# Reading a nanobody interface on a Pseudomonas ANTAR protein

A methionine near the end of the target chain sits among alanines, valines and an isoleucine, forming a nonpolar helical patch bordered by charged and polar side chains. The target is an ANTAR domain-containing protein from Pseudomonas, possibly a single domain of it, and the binder is a nanobody. Every structure here is computed, and every verdict on binding is a prediction drawn from a modelled interface, not a measurement.

Target sequence: MSAERQGVYAEFFRIRSTAMLDHDLTVALLCRLNQNQSALGMALEELAIWAKRHEGGETYDVVMNHLQTLERNADFVAEAIVVLMADR

Starting nanobody: DVQLVESGGGLVQPGGSLRLSCAASGRTFDILYIGWFRQAPGKEREFIGAIEWGNGRAYYALSEKGRFTISRDNSKNTLYLQMNSLRPEDTAVYYCAAVTQDYSTSKPSMYWGQGTLVTVSS

This is the structural model for those sequences.
């Protein structure tokens, strides 16, 4: 086995190790960001419910319509996190 | 560490229903998501859906619609998969899996059950 082949294996091993570190950090970040988004969505929903009780039905409808985007994206984000962990 | 044990697999007729269970034990407070995968013979493993542990909200694969329902019994640390209108194409080994995150280090981990076989055949 030539010295060039041994160097290629060493570089491949280094790249793979770096990718594993980046993978864990990426998943950790996505989990934290998704938790933040969920907390903000729930907080906004509570404020919208309060507004509805105080004759703010139009405000409630507008807020809930925007929150639909968060709900759709939450499904995608959850699937992505679980699949990324499964592909390790 | 988290341990997962599936049960409820077996033989069922096309059009029938089956409920799978997954009992979680160990450091269950570290769980972020717990859910189901399946792998049919000769196919890649497929995500079905998961529950976010803290709030109980269920999430389903974008391709999965309507026939499968995921639920959780918090008092028993048990995840369920209710499968309805089963078809021969649903024949697979079904796996329970959990994604955990250590709050102190943020390190994610994944734990798998051993799987339970579901066969849909006349």
């Amino acid at each position: 086995m030539s010295a060039e082949r041994q160097g290629v294996y060493a570089e491949f091993f280094r790249i793979r190790s770096t990718a594993m570190l980046d993978h864990d950090l990426t998943v950790a970040l996505l989990c934290r960001l998704n938790q933040n988004q969920s907390a903000l969505g729930m907080a906004l929903e509570e404020l919208a419910i309060w507004a509805k009780r105080h004759e703010g039905g139009e405000t409630y409808d507008v807020v809930m319509n925007h929150l639909q985007t968060l709900e759709r994206n939450a499904d995608f984000v959850a699937e992505a996190i679980v699949v990324l962990m499964a592909d390790r | 560490d988290v341990q997962l044990v599936e049960s409820g697999g077996g033989l069922v007729q096309p059009g029938g229903s089956l409920r799978l269970s997954c009992a979680a034990s160990g450091r269950t407070f570290d769980i972020l998501y717990i859910g189901w995968f399946r792998q049919a013979p000769g196919k890649e493993r497929e995500f079905i859906g998961a529950i976010e542990w803290g709030n109980g909200r269920a999430y389903y694969a974008l391709s999965e619609k309507g026939r499968f329902t995921i639920s959780r019994d918090n008092s028993k640390n048990t995840l369920y998969l209710q499968m309805n209108s089963l078809r021969p194409e649903d024949t697979a080994v079904y796996y329970c899996a959990a994604v955990t995150q250590d709050y102190s280090t943020s390190k994610p981990s994944m734990y798998w059950g051993q799987g339970t076989l579901v066969t849909v055949s006349s």

Numbering runs sequentially along each chain, without an antibody scheme. Residues belong to the binder unless marked as the target's. Each mutant is made from, and compared with, the reference: the best design so far.

## The CDR1 tyrosine and the far end of CDR3

Problem: How does Y33R, in CDR1, affect the modelled interaction?

Solution: It gets weaker. Y33 hydrogen-bonds to target N34 and rests against target A78, I81 and V82. A charged arginine probably suits that nonpolar surface poorly, but the mutant cannot be placed reliably, so its contacts are unknown.

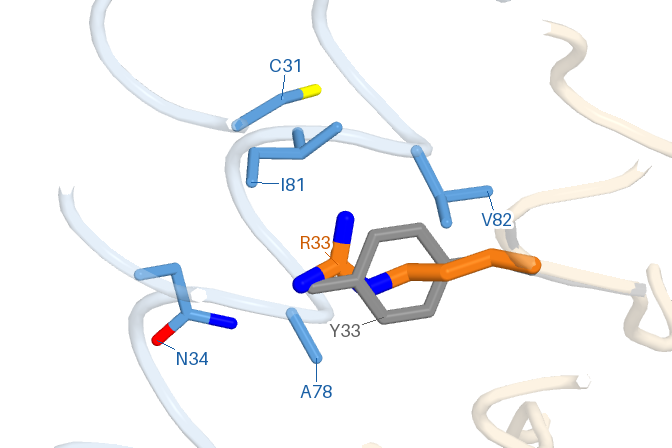
Y33R is overlaid on the reference pose, with the old side chain gray, the new one orange and target C31, N34, A78, I81 and V82 blue. Dashes in these pictures mark polar contacts in a single prediction; the text follows the consensus of the predictions, so the two can differ.

Problem: What follows from S106K in CDR3?

Solution: The mutant performs about the same in silico and is not kept. A hydrogen bond to target R32 gives way to a positive charge beside that arginine. Contacts also shift elsewhere, and a new hydrogen bond from N55 to target S38 may offset some repulsion.

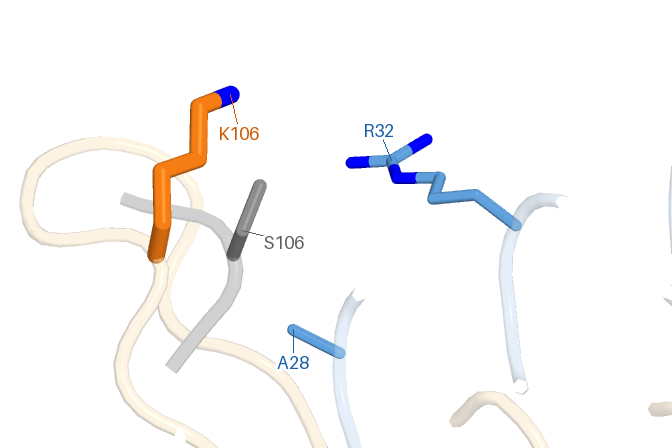
S106K is shown with target A28 and R32.

Problem: How do Y33P in CDR1 and M110W in CDR3 fare together?

Solution: The pair underperforms in silico. Proline removes the tyrosine's ring and hydroxyl, while tryptophan adds bulk where M110 meets target M85 and A86. With two edits and no dependable pose, neither can be singled out.

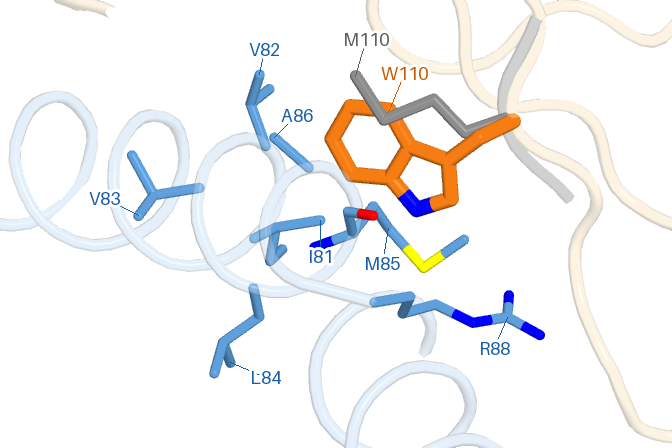
M110W is overlaid on the reference pose near target V82, M85, A86 and R88.

Problem: What does M110L do on its own?

Solution: The modelled interaction weakens, and the starting design remains the reference. Leucine is nonpolar but branched, and may follow target M85 and A86 less easily than flexible methionine. The pose is too uncertain to confirm this.

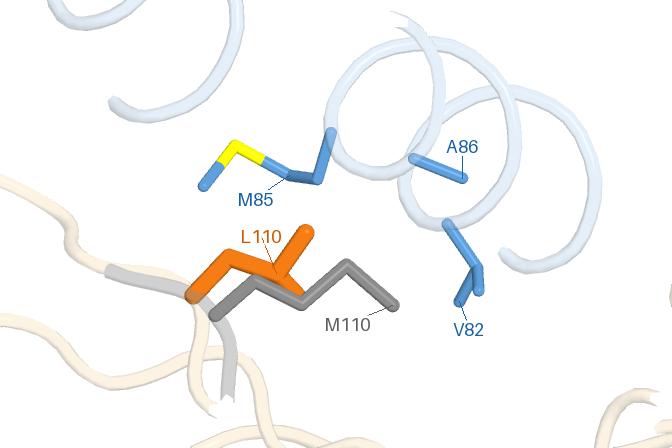
M110L appears beside target V82, M85 and A86.

## The loops around target A28, C31 and R32

Problem: How does Q101L, in CDR3, compare?

Solution: It outperforms the reference in silico and replaces it. Glutamine only grazes target A28, C31, R32 and Q35, whereas leucine settles against target A28, plausibly a good match for that alanine's methyl group. Nearby, Y103 gains a hydrogen bond to target Q35.

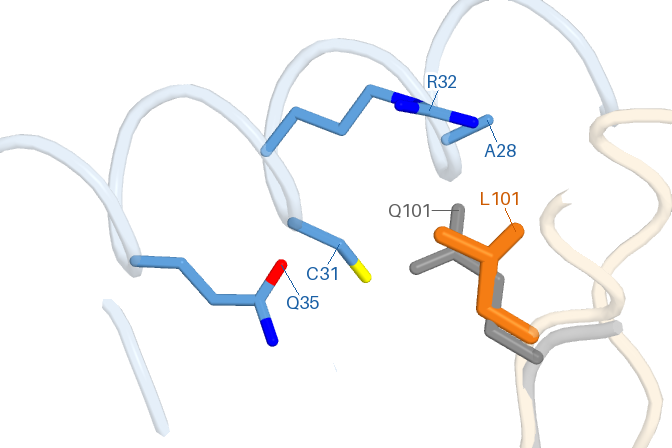
Q101L is shown with target A28, C31, R32 and Q35.

Problem: What happens with A58N in CDR2 plus S106N in CDR3?

Solution: The modelled interaction gets stronger, and both edits carry forward. N106 keeps the hydrogen bond to target R32, and N58 brushes target D75 where alanine had no lasting contact. R57 also gains a hydrogen bond to the backbone of target E71. Either edit, or both, could be responsible.

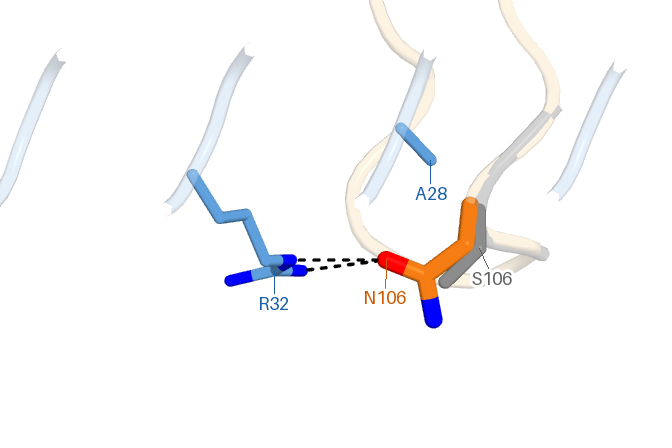
S106N appears with target A28 and R32.

Problem: What is the effect of combining Y103P and P108V in CDR3?

Solution: This mutant underperforms in silico. Y103 lies against target R32, bonds to it through the backbone, and hydrogen-bonds to target Q35; proline merely skims the arginine. At position 108, valine keeps target V27 and M85 but trades target D24 for A28. The lost hydrogen bonds are a plausible cause, though neither edit is isolated.

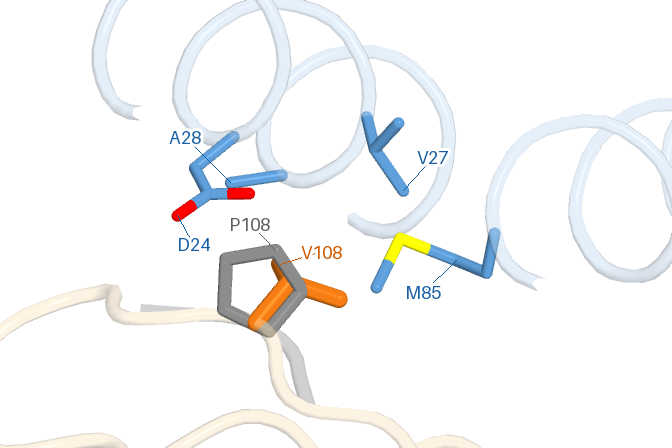
P108V is drawn with target D24, V27, A28 and M85.

Problem: Where does L32V, in CDR1, rank?

Solution: It strengthens the modelled interaction and joins the reference. Both side chains touch target C31, and N106 now reaches target A28. The shorter valine may let neighbouring loops settle differently, but its own contact does not explain the gain.

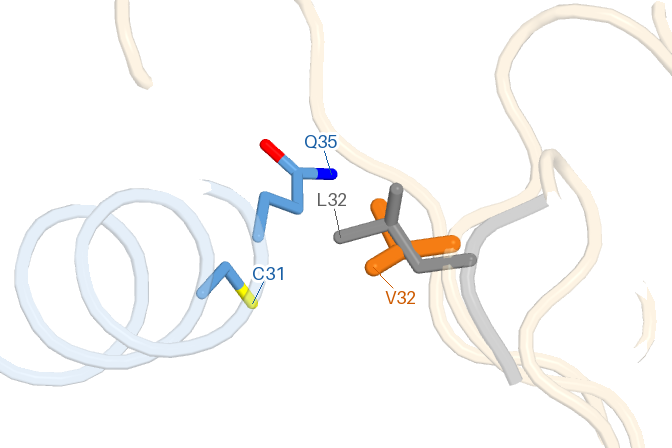
L32V is shown with target C31 and Q35.

## Nonpolar CDR3 contacts and the edge of CDR2

Problem: How does M110L fare in the present reference?

Solution: It underperforms in silico here too. This time leucine can be seen meeting target M85 and A86, just as methionine does. The partners are unchanged, so the difference may lie in finer details of shape.

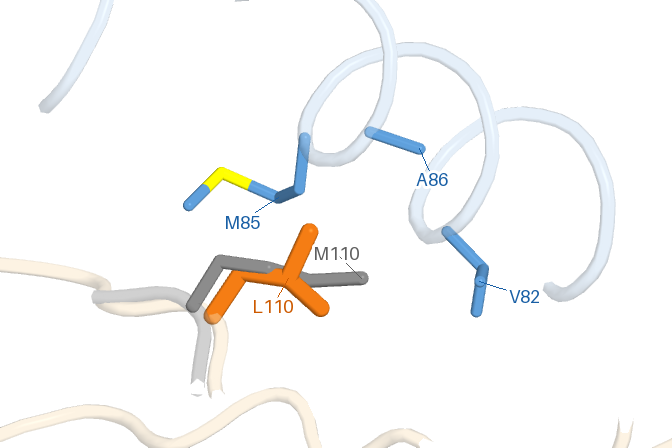
M110L is drawn with target V82, M85 and A86.

Problem: What does G54S, in CDR2, do?

Solution: The modelled interaction is essentially unchanged, and glycine stays. Neither residue holds a lasting contact with the target, which probably leaves the added hydroxyl little to contribute.

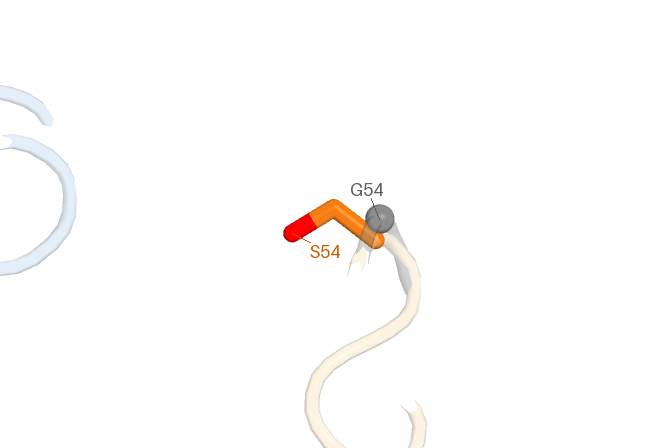
G54S is shown with no target residue near enough to draw.

Problem: How does M110Q, in CDR3, compare?

Solution: The modelled interaction becomes far weaker. Glutamine still touches target M85 and even hydrogen-bonds to its backbone, but it loses target A86, while N106 loses target A28. The new bond apparently cannot repay the cost of putting a polar amide on a nonpolar patch.

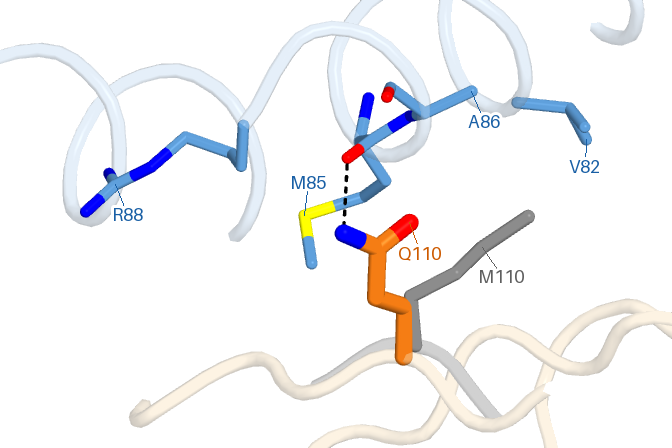
M110Q appears with target V82, M85, A86 and R88.

Problem: What follows from L101W in CDR3?

Solution: The mutant underperforms by a wide margin in silico. Tryptophan still meets target A28, but Y103 loses its hydrogen bonds to target R32 and Q35, and V32 parts from target C31. The large ring seems to displace its neighbours.

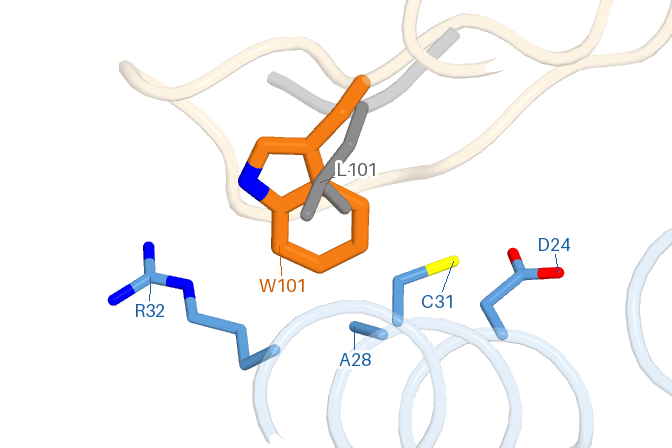
L101W is shown with target D24, A28, C31 and R32.

## Along the target helix from E71 to A86

Problem: What is the effect of Y59F in CDR2?

Solution: The modelled interaction gets stronger, and this mutant becomes the reference. Tyrosine hydrogen-bonds to target S38 and lies over target A74, D75 and A78. Without the hydroxyl, the ring covers target D75, A78, E79 and V82. That placement appears to outweigh losing the bond, along with the contacts of V32 with target C31 and N106 with target A28.

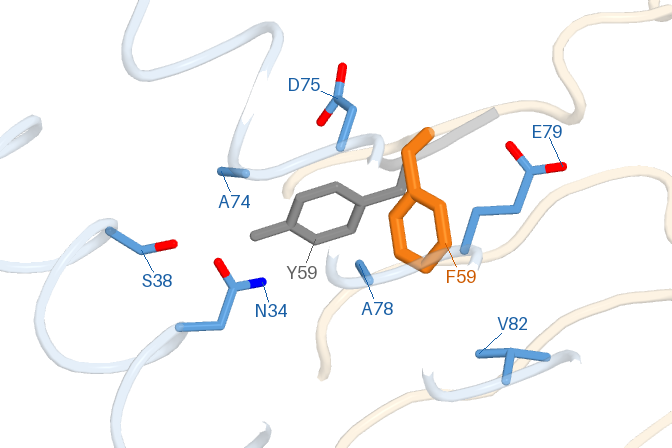
Y59F is drawn with target S38, A74, D75, A78, E79 and V82.

Problem: How does Y33T, in CDR1, fare?

Solution: It underperforms in silico. Threonine keeps target V82 but loses target N34, A78 and I81, probably for lack of reach. New hydrogen bonds from E52 to target N34 and from N55 to target S38 do not make up the difference.

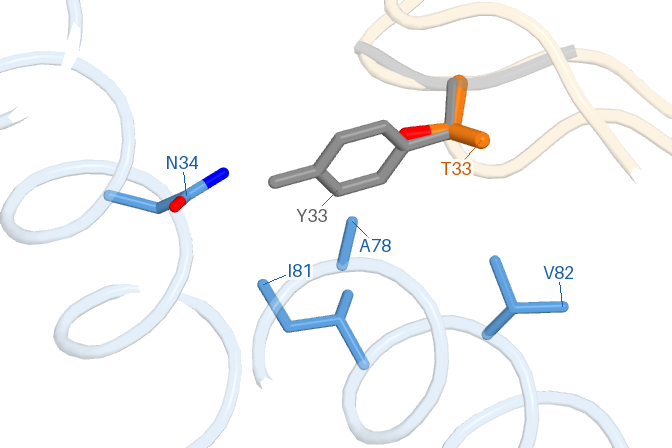
Y33T appears with target N34, A78, I81 and V82.

Problem: What happens when Y33M in CDR1 accompanies P108N in CDR3?

Solution: A much weaker modelled interaction results. M33 retains target A78 and I81 but loses target N34 and V82, and V99 also loses target V82. N108 keeps target V27 and M85 and gives up target D24, while adding backbone-mediated hydrogen bonds with target A28 and R88. Reduced nonpolar contact and the loss of proline's rigidity may both matter, but their shares cannot be separated.

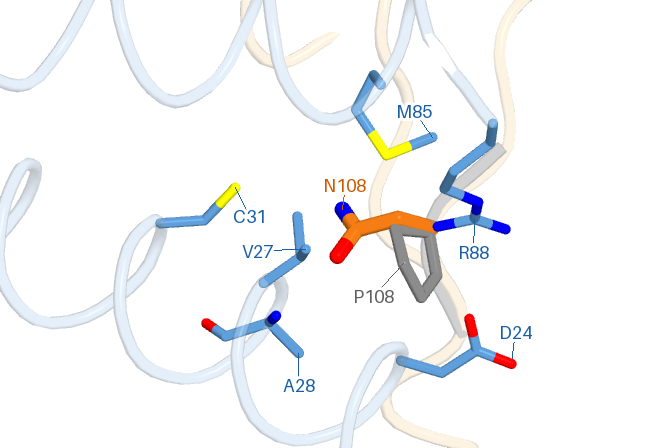
P108N is shown with target D24, V27, A28, C31, M85 and R88.

Problem: Where does Y33F in CDR1 with F59L in CDR2 rank?

Solution: The combination underperforms in silico. F33 preserves contact with target A78, I81 and V82 but cannot hydrogen-bond to target N34, which E52 picks up. L59 makes no sustained target contact, and R57 loses its salt bridge to target D75. Either edit could account for the decline.

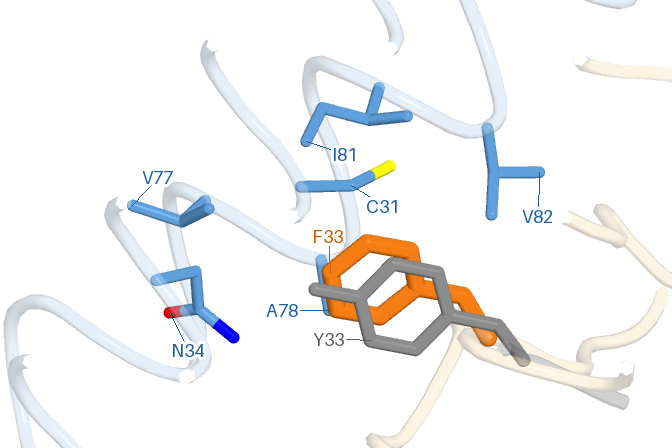
Y33F is drawn with target C31, N34, V77, A78, I81 and V82.

Problem: How do R57Y in CDR2 and Y103W in CDR3 act together?

Solution: They weaken the modelled interaction. Y57 replaces the salt bridge to target D75 with a hydrogen bond and no longer reaches target E71. W103 still leans on target R32 but lacks the hydrogen bonds to target R32 and Q35. Both positions lose polar contacts, so the cost may be shared.

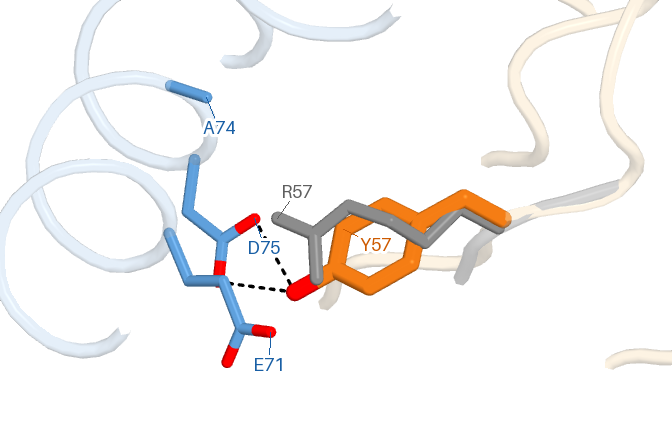
R57Y appears with target E71, A74 and D75.

Problem: What does M110W, in CDR3, do alone?

Solution: It underperforms heavily in silico. Tryptophan keeps target M85 and A86 and adds target V82, so the contacts do not explain the drop. Taken with leucine and glutamine, the result suggests a preference for a slender, flexible, nonpolar side chain.

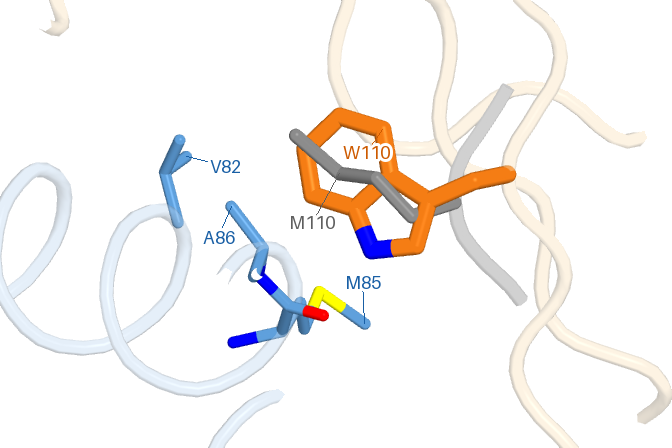
M110W is shown with target V82, M85 and A86.

Problem: What follows from Y33F in CDR1 plus N55E in CDR2?

Solution: The modelled interaction gets weaker. F33 again keeps the nonpolar contacts without bonding to target N34. E55 touches target M42 as asparagine does, while R57 no longer rests against target E71. The missing hydroxyl is a reasonable suspect, but the added negative charge could also contribute.

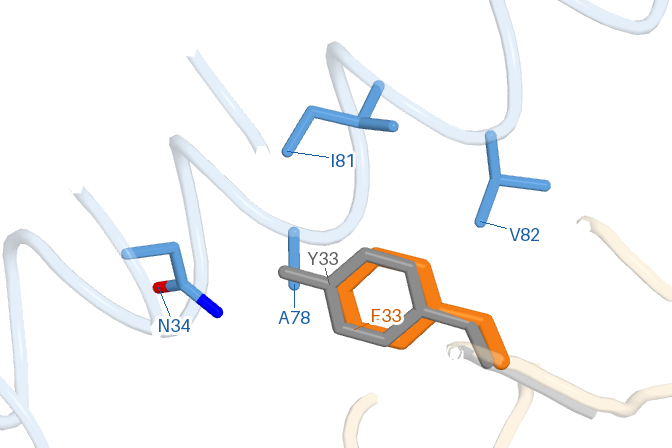
Y33F appears with target N34, A78, I81 and V82.

## The whole interface

The best design in the series carries L32V, A58N, Y59F, Q101L and S106N. It far outperforms the starting nanobody in silico, and its interface is predicted with confidence.

Final nanobody: DVQLVESGGGLVQPGGSLRLSCAASGRTFDIVYIGWFRQAPGKEREFIGAIEWGNGRNFYALSEKGRFTISRDNSKNTLYLQMNSLRPEDTAVYYCAAVTLDYSTNKPSMYWGQGTLVTVSS

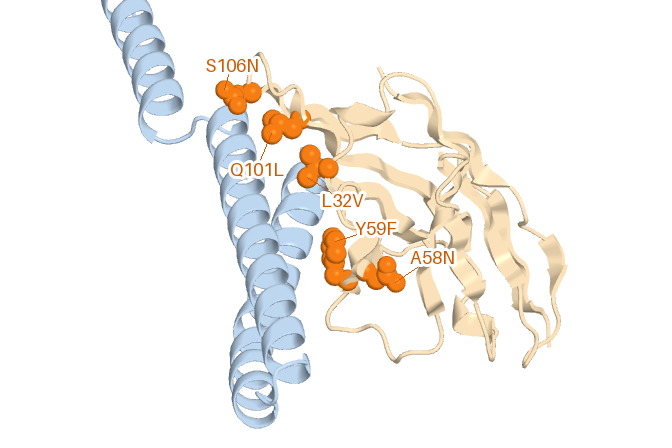
The final complex shows the target in pale blue and the binder in pale orange, with side chains that differ from the start as orange spheres.

The predictions favor a binder that covers the target's nonpolar patch from A78 to A86 with closely fitting side chains. That means tyrosine at 33, which also bonds to target N34, phenylalanine at 59 and methionine at 110. F37, F47, V99 and W112 cover the same surface, though they are never varied. Near target A28 and C31, moderately sized nonpolar residues are preferred: leucine at 101 and valine at 32.

Around that core, the favored design pairs R57 with target E71 and D75, Y103 with target R32 and Q35, N106 with target R32, and K107 with target D24, while P108 spans target V27 and M85. Support for these choices is less direct, since it comes mainly from paired edits and K107 is untested.

The predictions argue against replacing Y33, putting a branched, polar or bulky residue at 110, or enlarging 101 to tryptophan. An extra contact or hydrogen bond is not enough by itself to improve predicted binding to this target.